The binder covered a surface of ribosomal RNA small subunit methyltransferase E formed by the enzyme's extended N-terminal segment, a pair of histidines, the basic face of a helix and the largely hydrophobic loop that follows it.

Target sequence: MSLPLFLVDSLDADVLDGPEGHHAPPAPRLVVAQGIAKGDRGELAVQAMTEAGVDEIVPWTATRSVARWKDDRPLERWRATAREAAKQARRPWLPVVSAPVSTAALAPRVTFVLHEEATVRLSTVELPLRDELVLVVGPEGGVAPEELSVFTSAGAVPVRLGDAVLRTSTAGVAALSVLSARLGRW

The starting design was a 63-residue minibinder with three strands and a helix: RRKVKGLAIYGDYPIYYELDGNTATLWFYSMKTGRRIATETFEYESEEDFLRKLRETADRVIQ

The two are predicted to dock like this:
């Protein structure tokens, strides 16, 4: 089988090698669990997060997601969006776009949950020493109280970005920007 | 000593490559799982030769 081959015109001799070779950016990896969103809103989130250098996007089957994925086509659209965004932004790596996960399967992995009523700010919260930081972004309807309880019971910290309520398509890239600045990457 | 690093996208398979002198090392991954599928090495004589061998290797590995 012969697939399309595209070289991303990105050359960086200073990219750090991880235990798996050249593909491992410095720890921590930045992971966004994106609540599945209606229409093209999820693809907009994927595009923006890829441009900002996210390492993995996890589609999350949130209770308050209006959209329901019935086959692989929406997932393949997110993957295609990530490929195109990486090409356009000349990213030195392609983010992983993994299979959708339930709240229960996601919870043990989660570091932060974006929540508008949180009293802790992402800009000042303690960043734990881990191989990855996983941030949950809710769908249009937000994170349900039961979901927040599941995440916090597993150790996640609810955080807010600022005073404004961000749309699901923009919250992830905004959070990535804050984290990237705090990690000295930006 | 300086190594050239880059990314090639072959379908759903990012290929990270490193050029050290005339030796290319390729790491094949899956964007679905993030796991490494294969590691390949070849010698090349020119940019054109590198691109040809890159495609030949990708066609073989992902088959």
């Amino acid at each position: 089988m012969s697939l399309p081959l595209f070289l991303v015109d990105s050359l960086d001799a200073d990219v750090l090698d991880g235990p798996e070779g050249h593909h491992a950016p410095p720890a921590p990896r930045l992971v966004v669990a994106q609540g599945i969103a209606k229409g093209d809103r999820g693809e907009l989130a994927v595009q923006a997060m890829t441009e900002a250098g996210v390492d993995e996007i996890v589609p999350w089957t949130a209770t308050r997601s209006v959209a329901r994925w019935k086959d692989d086509r929406p997932l393949e659209r997110w993957r295609a969006t990530a490929r195109e965004a990486a090409k356009q932004a000349r990213r030195p790596w392609l983010p992983v776009v993994s299979a959708p996960v339930s709240t229960a399967a996601l919870a043990p992995r989660v570091t932060f949950v974006l929540h508008e009523e949180a009293t802790v700010r992402l800009s000042t919260v303690e960043l734990p020493l881990r191989d990855e930081l996983v941030l949950v972004v809710g769908p249009e309807g937000g994170v349900a109280p039961e979901e927040l309880s599941v995440f916090t019971s597993a150790g996640a910290v609810p955080v807010r970005l600022g005073d404004a309520v961000l749309r699901t398509s923009t919250a992830g890239v905004a959070a990535l920007s804050v984290l990237s600045a705090r990690l000295g990457r930006w | 000593r300086r190594k050239v690093k880059g990314l090639a996208i072959y379908g759903d398979y990012p290929i990270y490559y490193e050029l050290d002198g005339n030796t290319a090392t390729l790491w094949f991954y899956s964007m679905k799982t993030g796991r490494r599928i294969a590691t390949e090495t070849f010698e090349y004589e020119s940019e054109e030769d590198f691109l040809r061998k890159l495609r030949e290797t990708a066609d073989r590995v992902i088959q």

Its first strand made backbone hydrogen bonds with target F6 and V8, its second lay against target H23, W93 and L94, and its helix covered target L5 and L7. All structures and changes in binding were computed, not measured. Each candidate was built from, and compared with, the best design so far, called the baseline. Substitutions always refer to the binder.

## Candidate 1: R55Q

R55Q, in the helix, was predicted to improve binding. Like the arginine, the shorter, neutral glutamine hydrogen-bonded to the backbone of target L3 and rested on target L5. Elsewhere, binder Y17 gained contact with target L7, while binder G11 and Y13 lost their interactions with target P4 and L3. These shifts did not clearly explain the gain. R55Q was carried forward.

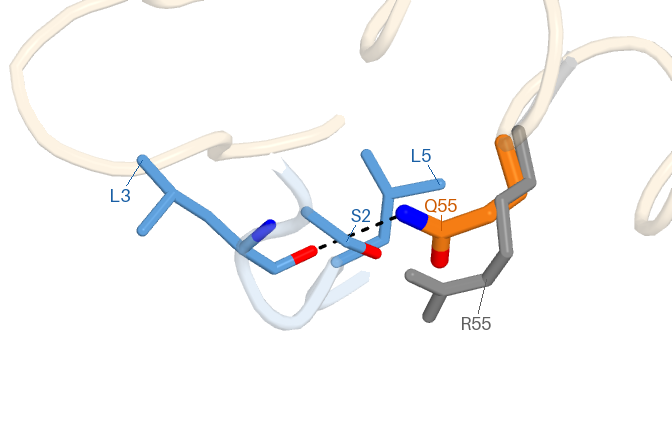
R55Q is shown with the old side chain in gray, the new one in orange and target S2, L3 and L5 in blue. These views use one predicted model apiece and draw its polar contacts as dashes; the discussion ignores those that don't recur across predictions.

## Candidate 2: R36S and D59N

Pairing R36S in a loop with D59N in the helix was disfavored by the calculation. Serine gave up a marginal contact with target E20, while asparagine kept the hydrogen bond to target S2. Binder K5 also lost its salt bridge to target D17. Weaker attraction to these acidic residues may have mattered, but neither substitution was tested alone. The baseline stood.

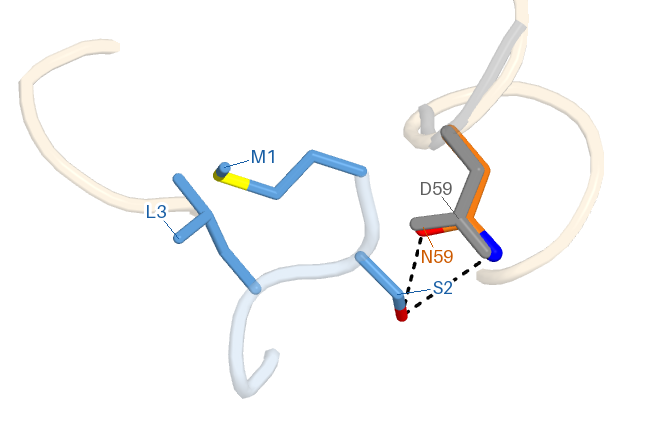
D59N is shown beside target M1, S2 and L3.

## Candidate 3: L7T and I9P

With L7T and I9P in the first strand, the design was far less likely to bind, by the model, and was dropped. Binder L7 and I9 had made the backbone hydrogen bonds to target V8 and F6; the variant could not be placed reliably. Proline lacks a backbone NH and threonine offers less nonpolar surface than leucine, so either could have undermined the pairing.

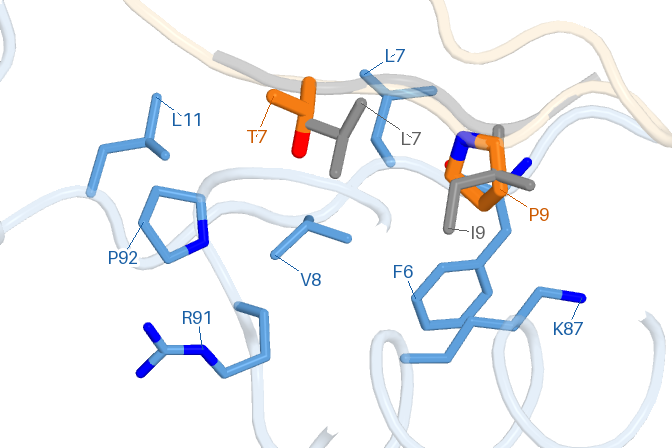
L7T and I9P are laid onto the earlier pose near target F6, V8, K87 and P92.

## Candidate 4: Y10A and K32E

Y10A in the first strand, together with K32E in a loop, was predicted to be very harmful and was discarded. No dependable pose emerged. Glutamate should in principle suit nearby target R79 better than lysine, so suspicion fell on removing the tyrosine, which had covered target L3 and L5 and hydrogen-bonded to the backbone of target M1 and L3. The two effects were not separated.

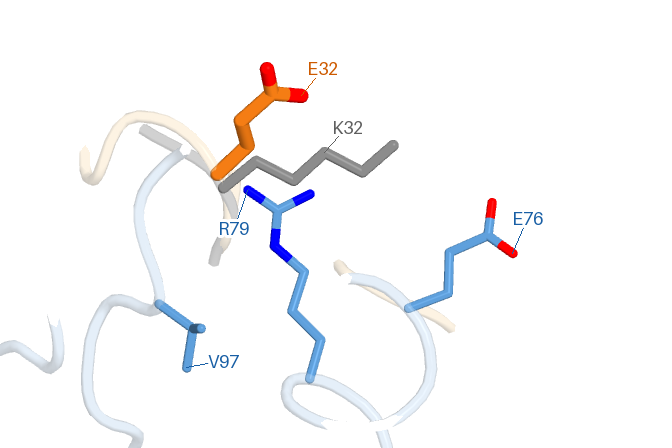
K32E is shown with target E76, R79 and V97.

## Candidate 5: L7Q and I62V

The calculation strongly disfavored L7Q in the first strand combined with I62V in the helix, leaving the baseline unchanged. The variant's position on the target was uncertain. Binder I62 had only grazed target M1, whereas binder L7 had nestled among target V8, P92 and W93. A polar amide in that hydrophobic patch seemed the likelier cause.

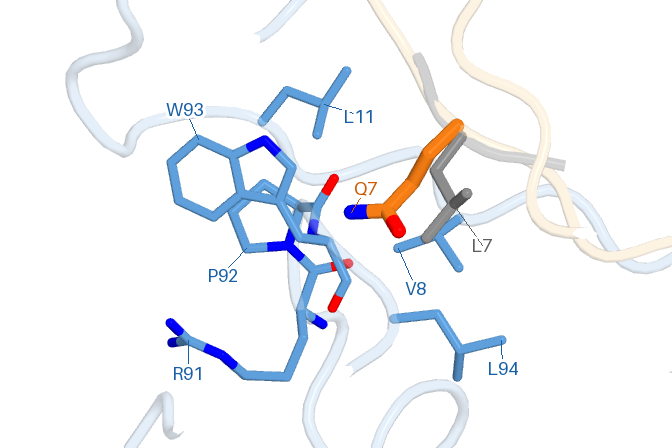
L7Q is laid onto the earlier pose among target V8, P92 and W93.

## Candidate 6: K3R and Q63F

K3R and Q63F, at opposite ends of the chain, were predicted to be helpful. Arginine only brushed target L16 and D17, where lysine had made no lasting contact. Phenylalanine lay against target M1, S2 and L3, where glutamine had scarcely reached M1. The ring's packing plausibly outweighed losing the salt bridge from binder K5 to target D17 and the hydrogen bond from binder Y10 to target M1, though K3R may have contributed. Both joined R55Q in the baseline.

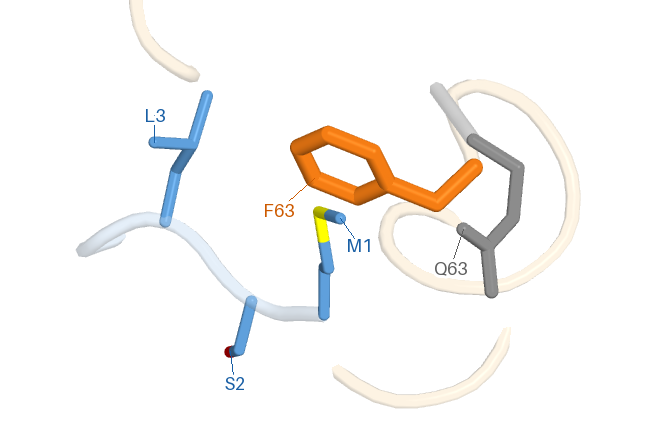
Q63F is shown against target M1, S2 and L3.

## Candidate 7: V4A

V4A, in the opening loop, was predicted to be harmless but offered no gain, and was not adopted. Valine had skimmed target L16, and alanine skimmed target D12 and L16, suggesting that bulk mattered little here.

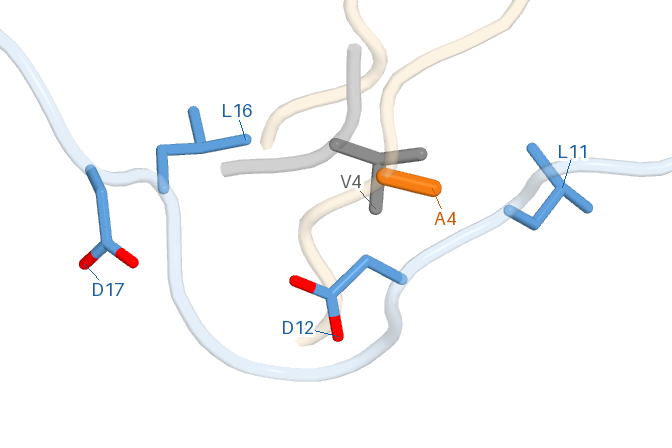
V4A is shown near target L11, D12, L16 and D17.

## Candidate 8: L51D

The helix substitution L51D left the design about as likely to bind, by the model. Leucine had rested on target L7 and L11, while aspartate hardly reached L7. Trading hydrophobic contact for a charge is often costly, so this site was perhaps exposed enough to keep the carboxylate hydrated. The baseline was retained.

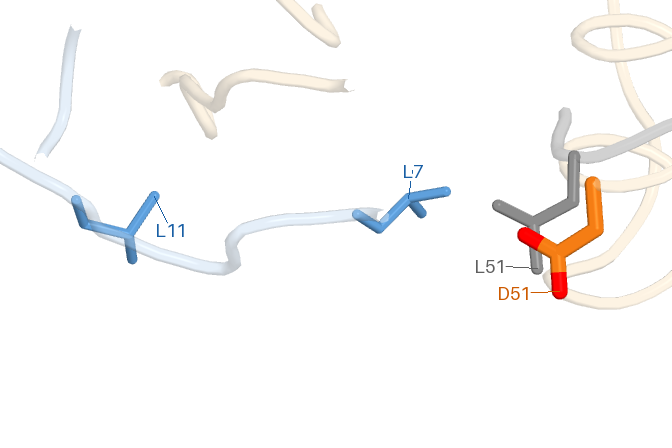
L51D is shown beside target L7 and L11.

## Candidate 9: E18I and L51D

Combining E18I in the second strand with L51D was neither favored nor disfavored by the calculation. Isoleucine met target H22, where glutamate had lacked a steady partner, and aspartate again gave up the leucine's packing. Binder R3 gained a salt bridge to target D17, but binder W27 lost contact with target H23. Gains and losses apparently balanced, and the pair was set aside.

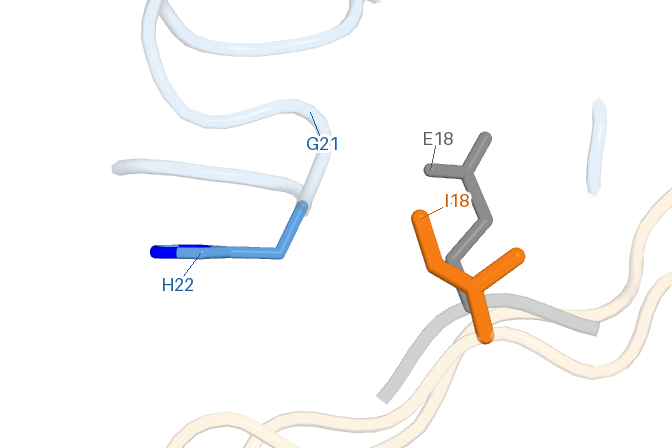
E18I is shown with target G21 and H22.

## Candidate 10: L19I and E47G

L19I in the second strand and E47G in the helix were together predicted to impair binding, and were not kept. Both original residues had touched target L11, the leucine only lightly, and neither replacement held a contact. That loss, or glycine's tendency to destabilize helices, could explain the result, despite new contacts from binder E18 and W27 to target H22.

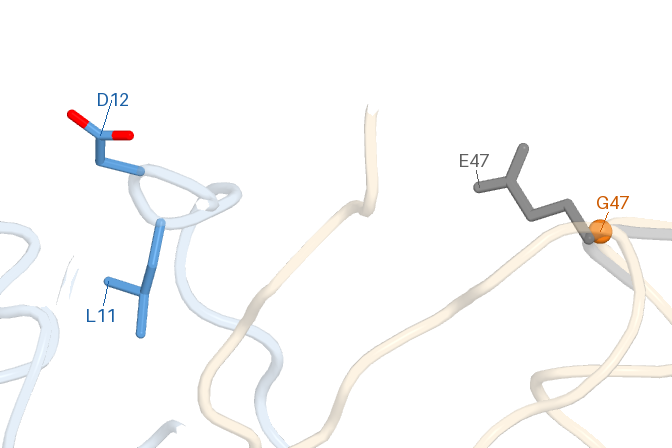
E47G is shown near target L11 and D12.

## Candidate 11: E18I

On its own, E18I was predicted to leave binding about the same, so the baseline held. Isoleucine again reached target H22, and binder W27 again lost target H23. Binder R2 gained a salt bridge to target D12, and binder K5 a backbone hydrogen bond to target L11. New contacts along this edge evidently did not guarantee a better prediction.

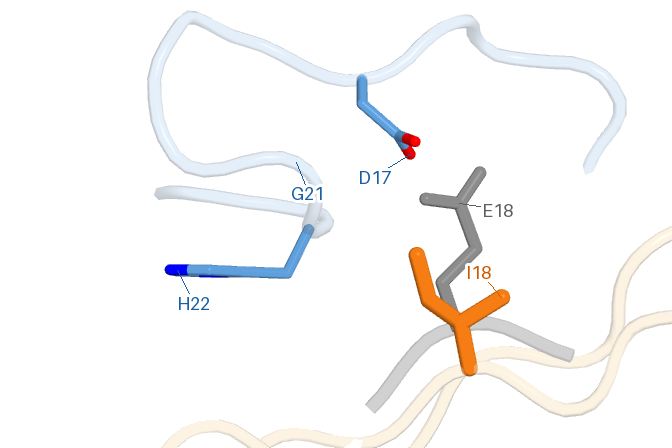
E18I is shown beside target D17, G21 and H22.

## Candidate 12: L7V and Y16F

L7V and Y16F, on the first and second strands, were predicted to impair binding severely and were rejected. The model found no convincing placement. Valine would shorten the reach toward target V8, P92 and W93, while phenylalanine lacks the hydroxyl that presumably made binder Y16's hydrogen bond to the backbone of target L94. Either conservative-looking substitution could have been responsible.

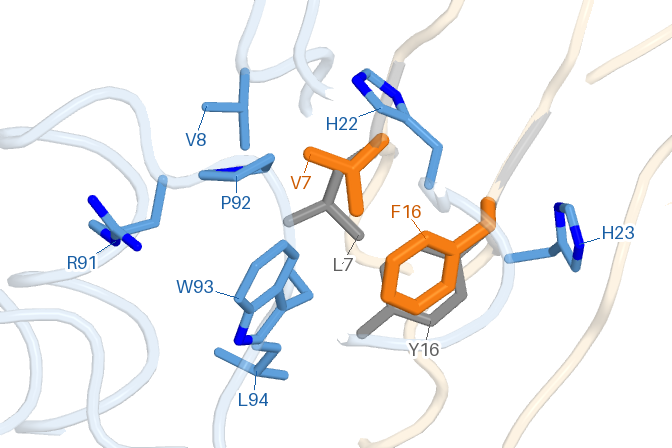
L7V and Y16F are laid onto the earlier pose near target V8, H23, P92, W93 and L94.

## Candidate 13: V4A and L51D

Made together, V4A and L51D were favored by the calculation, although each had been neutral alone. Alanine lost valine's light touch on target L16, and aspartate kept only a glancing contact with target L7. Elsewhere, binder A8 gained contact with target L5, and binder W27 with target H22. The binder may have settled a little differently, but the contacts did not explain why both were needed. The pair entered the baseline.

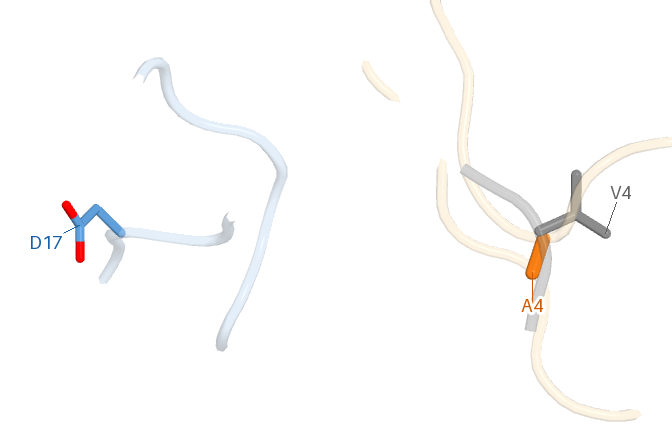
V4A is shown with target D17.

## Candidate 14: Y16V

Y16V, in the second strand, made the design much less likely to bind, by the model, and was dropped. Tyrosine had lain against target H23 and W93 while hydrogen-bonding to the backbone of target L94; with valine, no reliable pose remained. This single substitution isolated the position's importance, probably because a small aliphatic group could supply neither the aromatic surface nor the hydrogen bond.

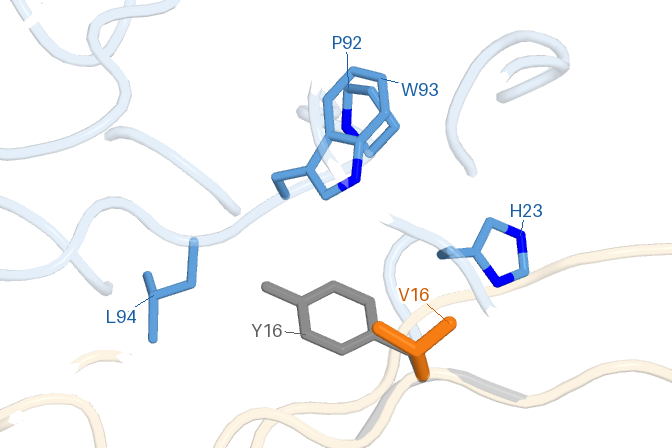
Y16V is laid onto the earlier pose among target H23, P92, W93 and L94.

## Candidate 15: Y10L and E18Y

The strand substitutions Y10L and E18Y were strongly disfavored by the calculation, and the baseline stayed. Leucine still covered target L3 and L5 but lost the hydrogen bond to the L3 backbone. The new tyrosine met target V15, where glutamate had grazed target H22. Binder A8 and I9 also lost contact with target L7 and V8, respectively. Together with candidate 4, this suggested that binder Y10 helped seat the first strand, although E18Y could not be ruled out.

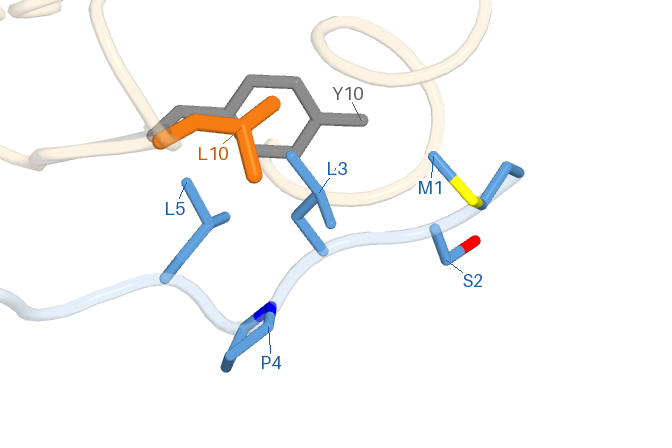
Y10L is shown beside target M1 through L5.

## Candidate 16: G11Q and K32R

Two loop substitutions, G11Q and K32R, were predicted to be harmless, without improving on the baseline. Glutamine leaned on target L3, which glycine had only brushed, and arginine preserved both the packing and the like-charge pairing with target R79. The local chemistry seemed little altered, and neither was carried forward.

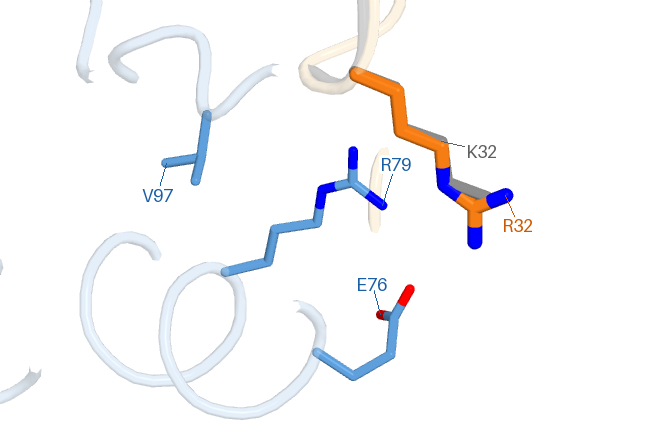
K32R is shown near target E76, R79 and V97.

## Candidate 17: I9E and E18I

I9E in the first strand, with E18I in the second, was predicted to be highly harmful and was discarded. The complex could not be modelled with confidence. Since E18I had been neutral on an earlier baseline, I9E was the likelier cause. Binder I9 had sat against target V8, R83 and K87. Although two of these are basic, their long hydrocarbon stems may suit a nonpolar neighbour better than a carboxylate.

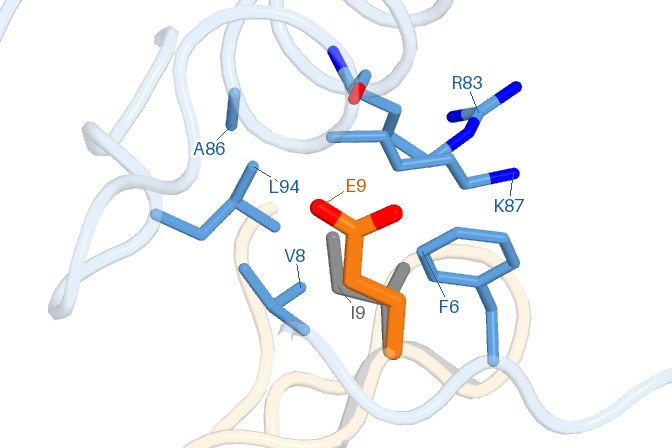
I9E is laid onto the earlier pose among target F6, V8, R83 and K87.

## Candidate 18: A58V

A58V, in the helix, was predicted to impair binding greatly and was not kept. Alanine had made only slight contact with target L5, yet valine left no trustworthy pose, so the contacts offered little explanation. A larger, branched side chain may have crowded the interface or the binder's own core.

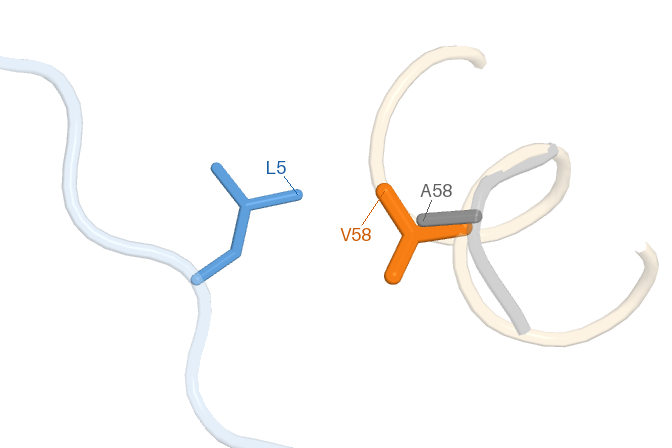
A58V is laid onto the earlier pose beside target L5.

## The resulting design and the target's preferences

The best design overall was candidate 13, carrying K3R, V4A, L51D, R55Q and Q63F. By the model, it was far more likely to bind than the starting design, and its interface was predicted with confidence.

Final sequence: RRRAKGLAIYGDYPIYYELDGNTATLWFYSMKTGRRIATETFEYESEEDFDRKLQETADRVIF

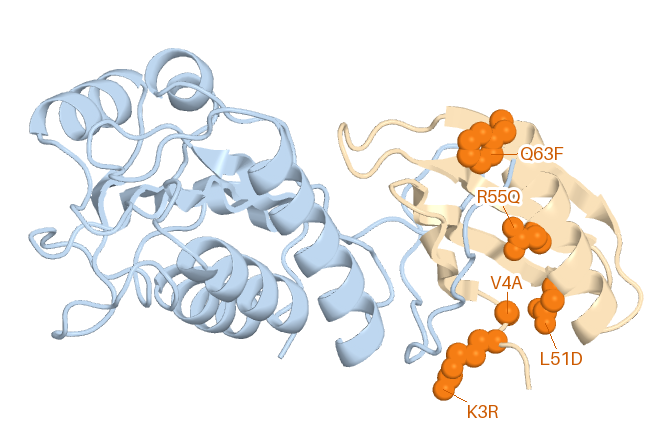
The final complex is shown with the target in pale blue, the binder in pale orange and the side chains that differ from the start as orange spheres.

The predictions favored a binder strand paired with target F6 and V8, bearing leucine at position 7 for target V8, P92 and W93, isoleucine at 9 for target V8, R83 and K87, and tyrosine at 10 to both cover and hydrogen-bond to target L3. These preferences were inferred from paired substitutions. The evidence was more direct for tyrosine at binder position 16, against target H23, W93 and L94, and for small alanine at 58, since valine alone was strongly disfavored at each.

Around that core, the calculation favored neutral, hydrogen-bonding glutamine at binder position 55 and, alongside K3R, an aromatic ring at 63 over the target's N-terminus. Alanine at 4 and aspartate at 51 helped only together, while positions 11, 18 and 32 tolerated some change. The predictions argued against proline or a charge at 9, shorter or polar residues at 7, removing either interface tyrosine, and adding bulk at 58.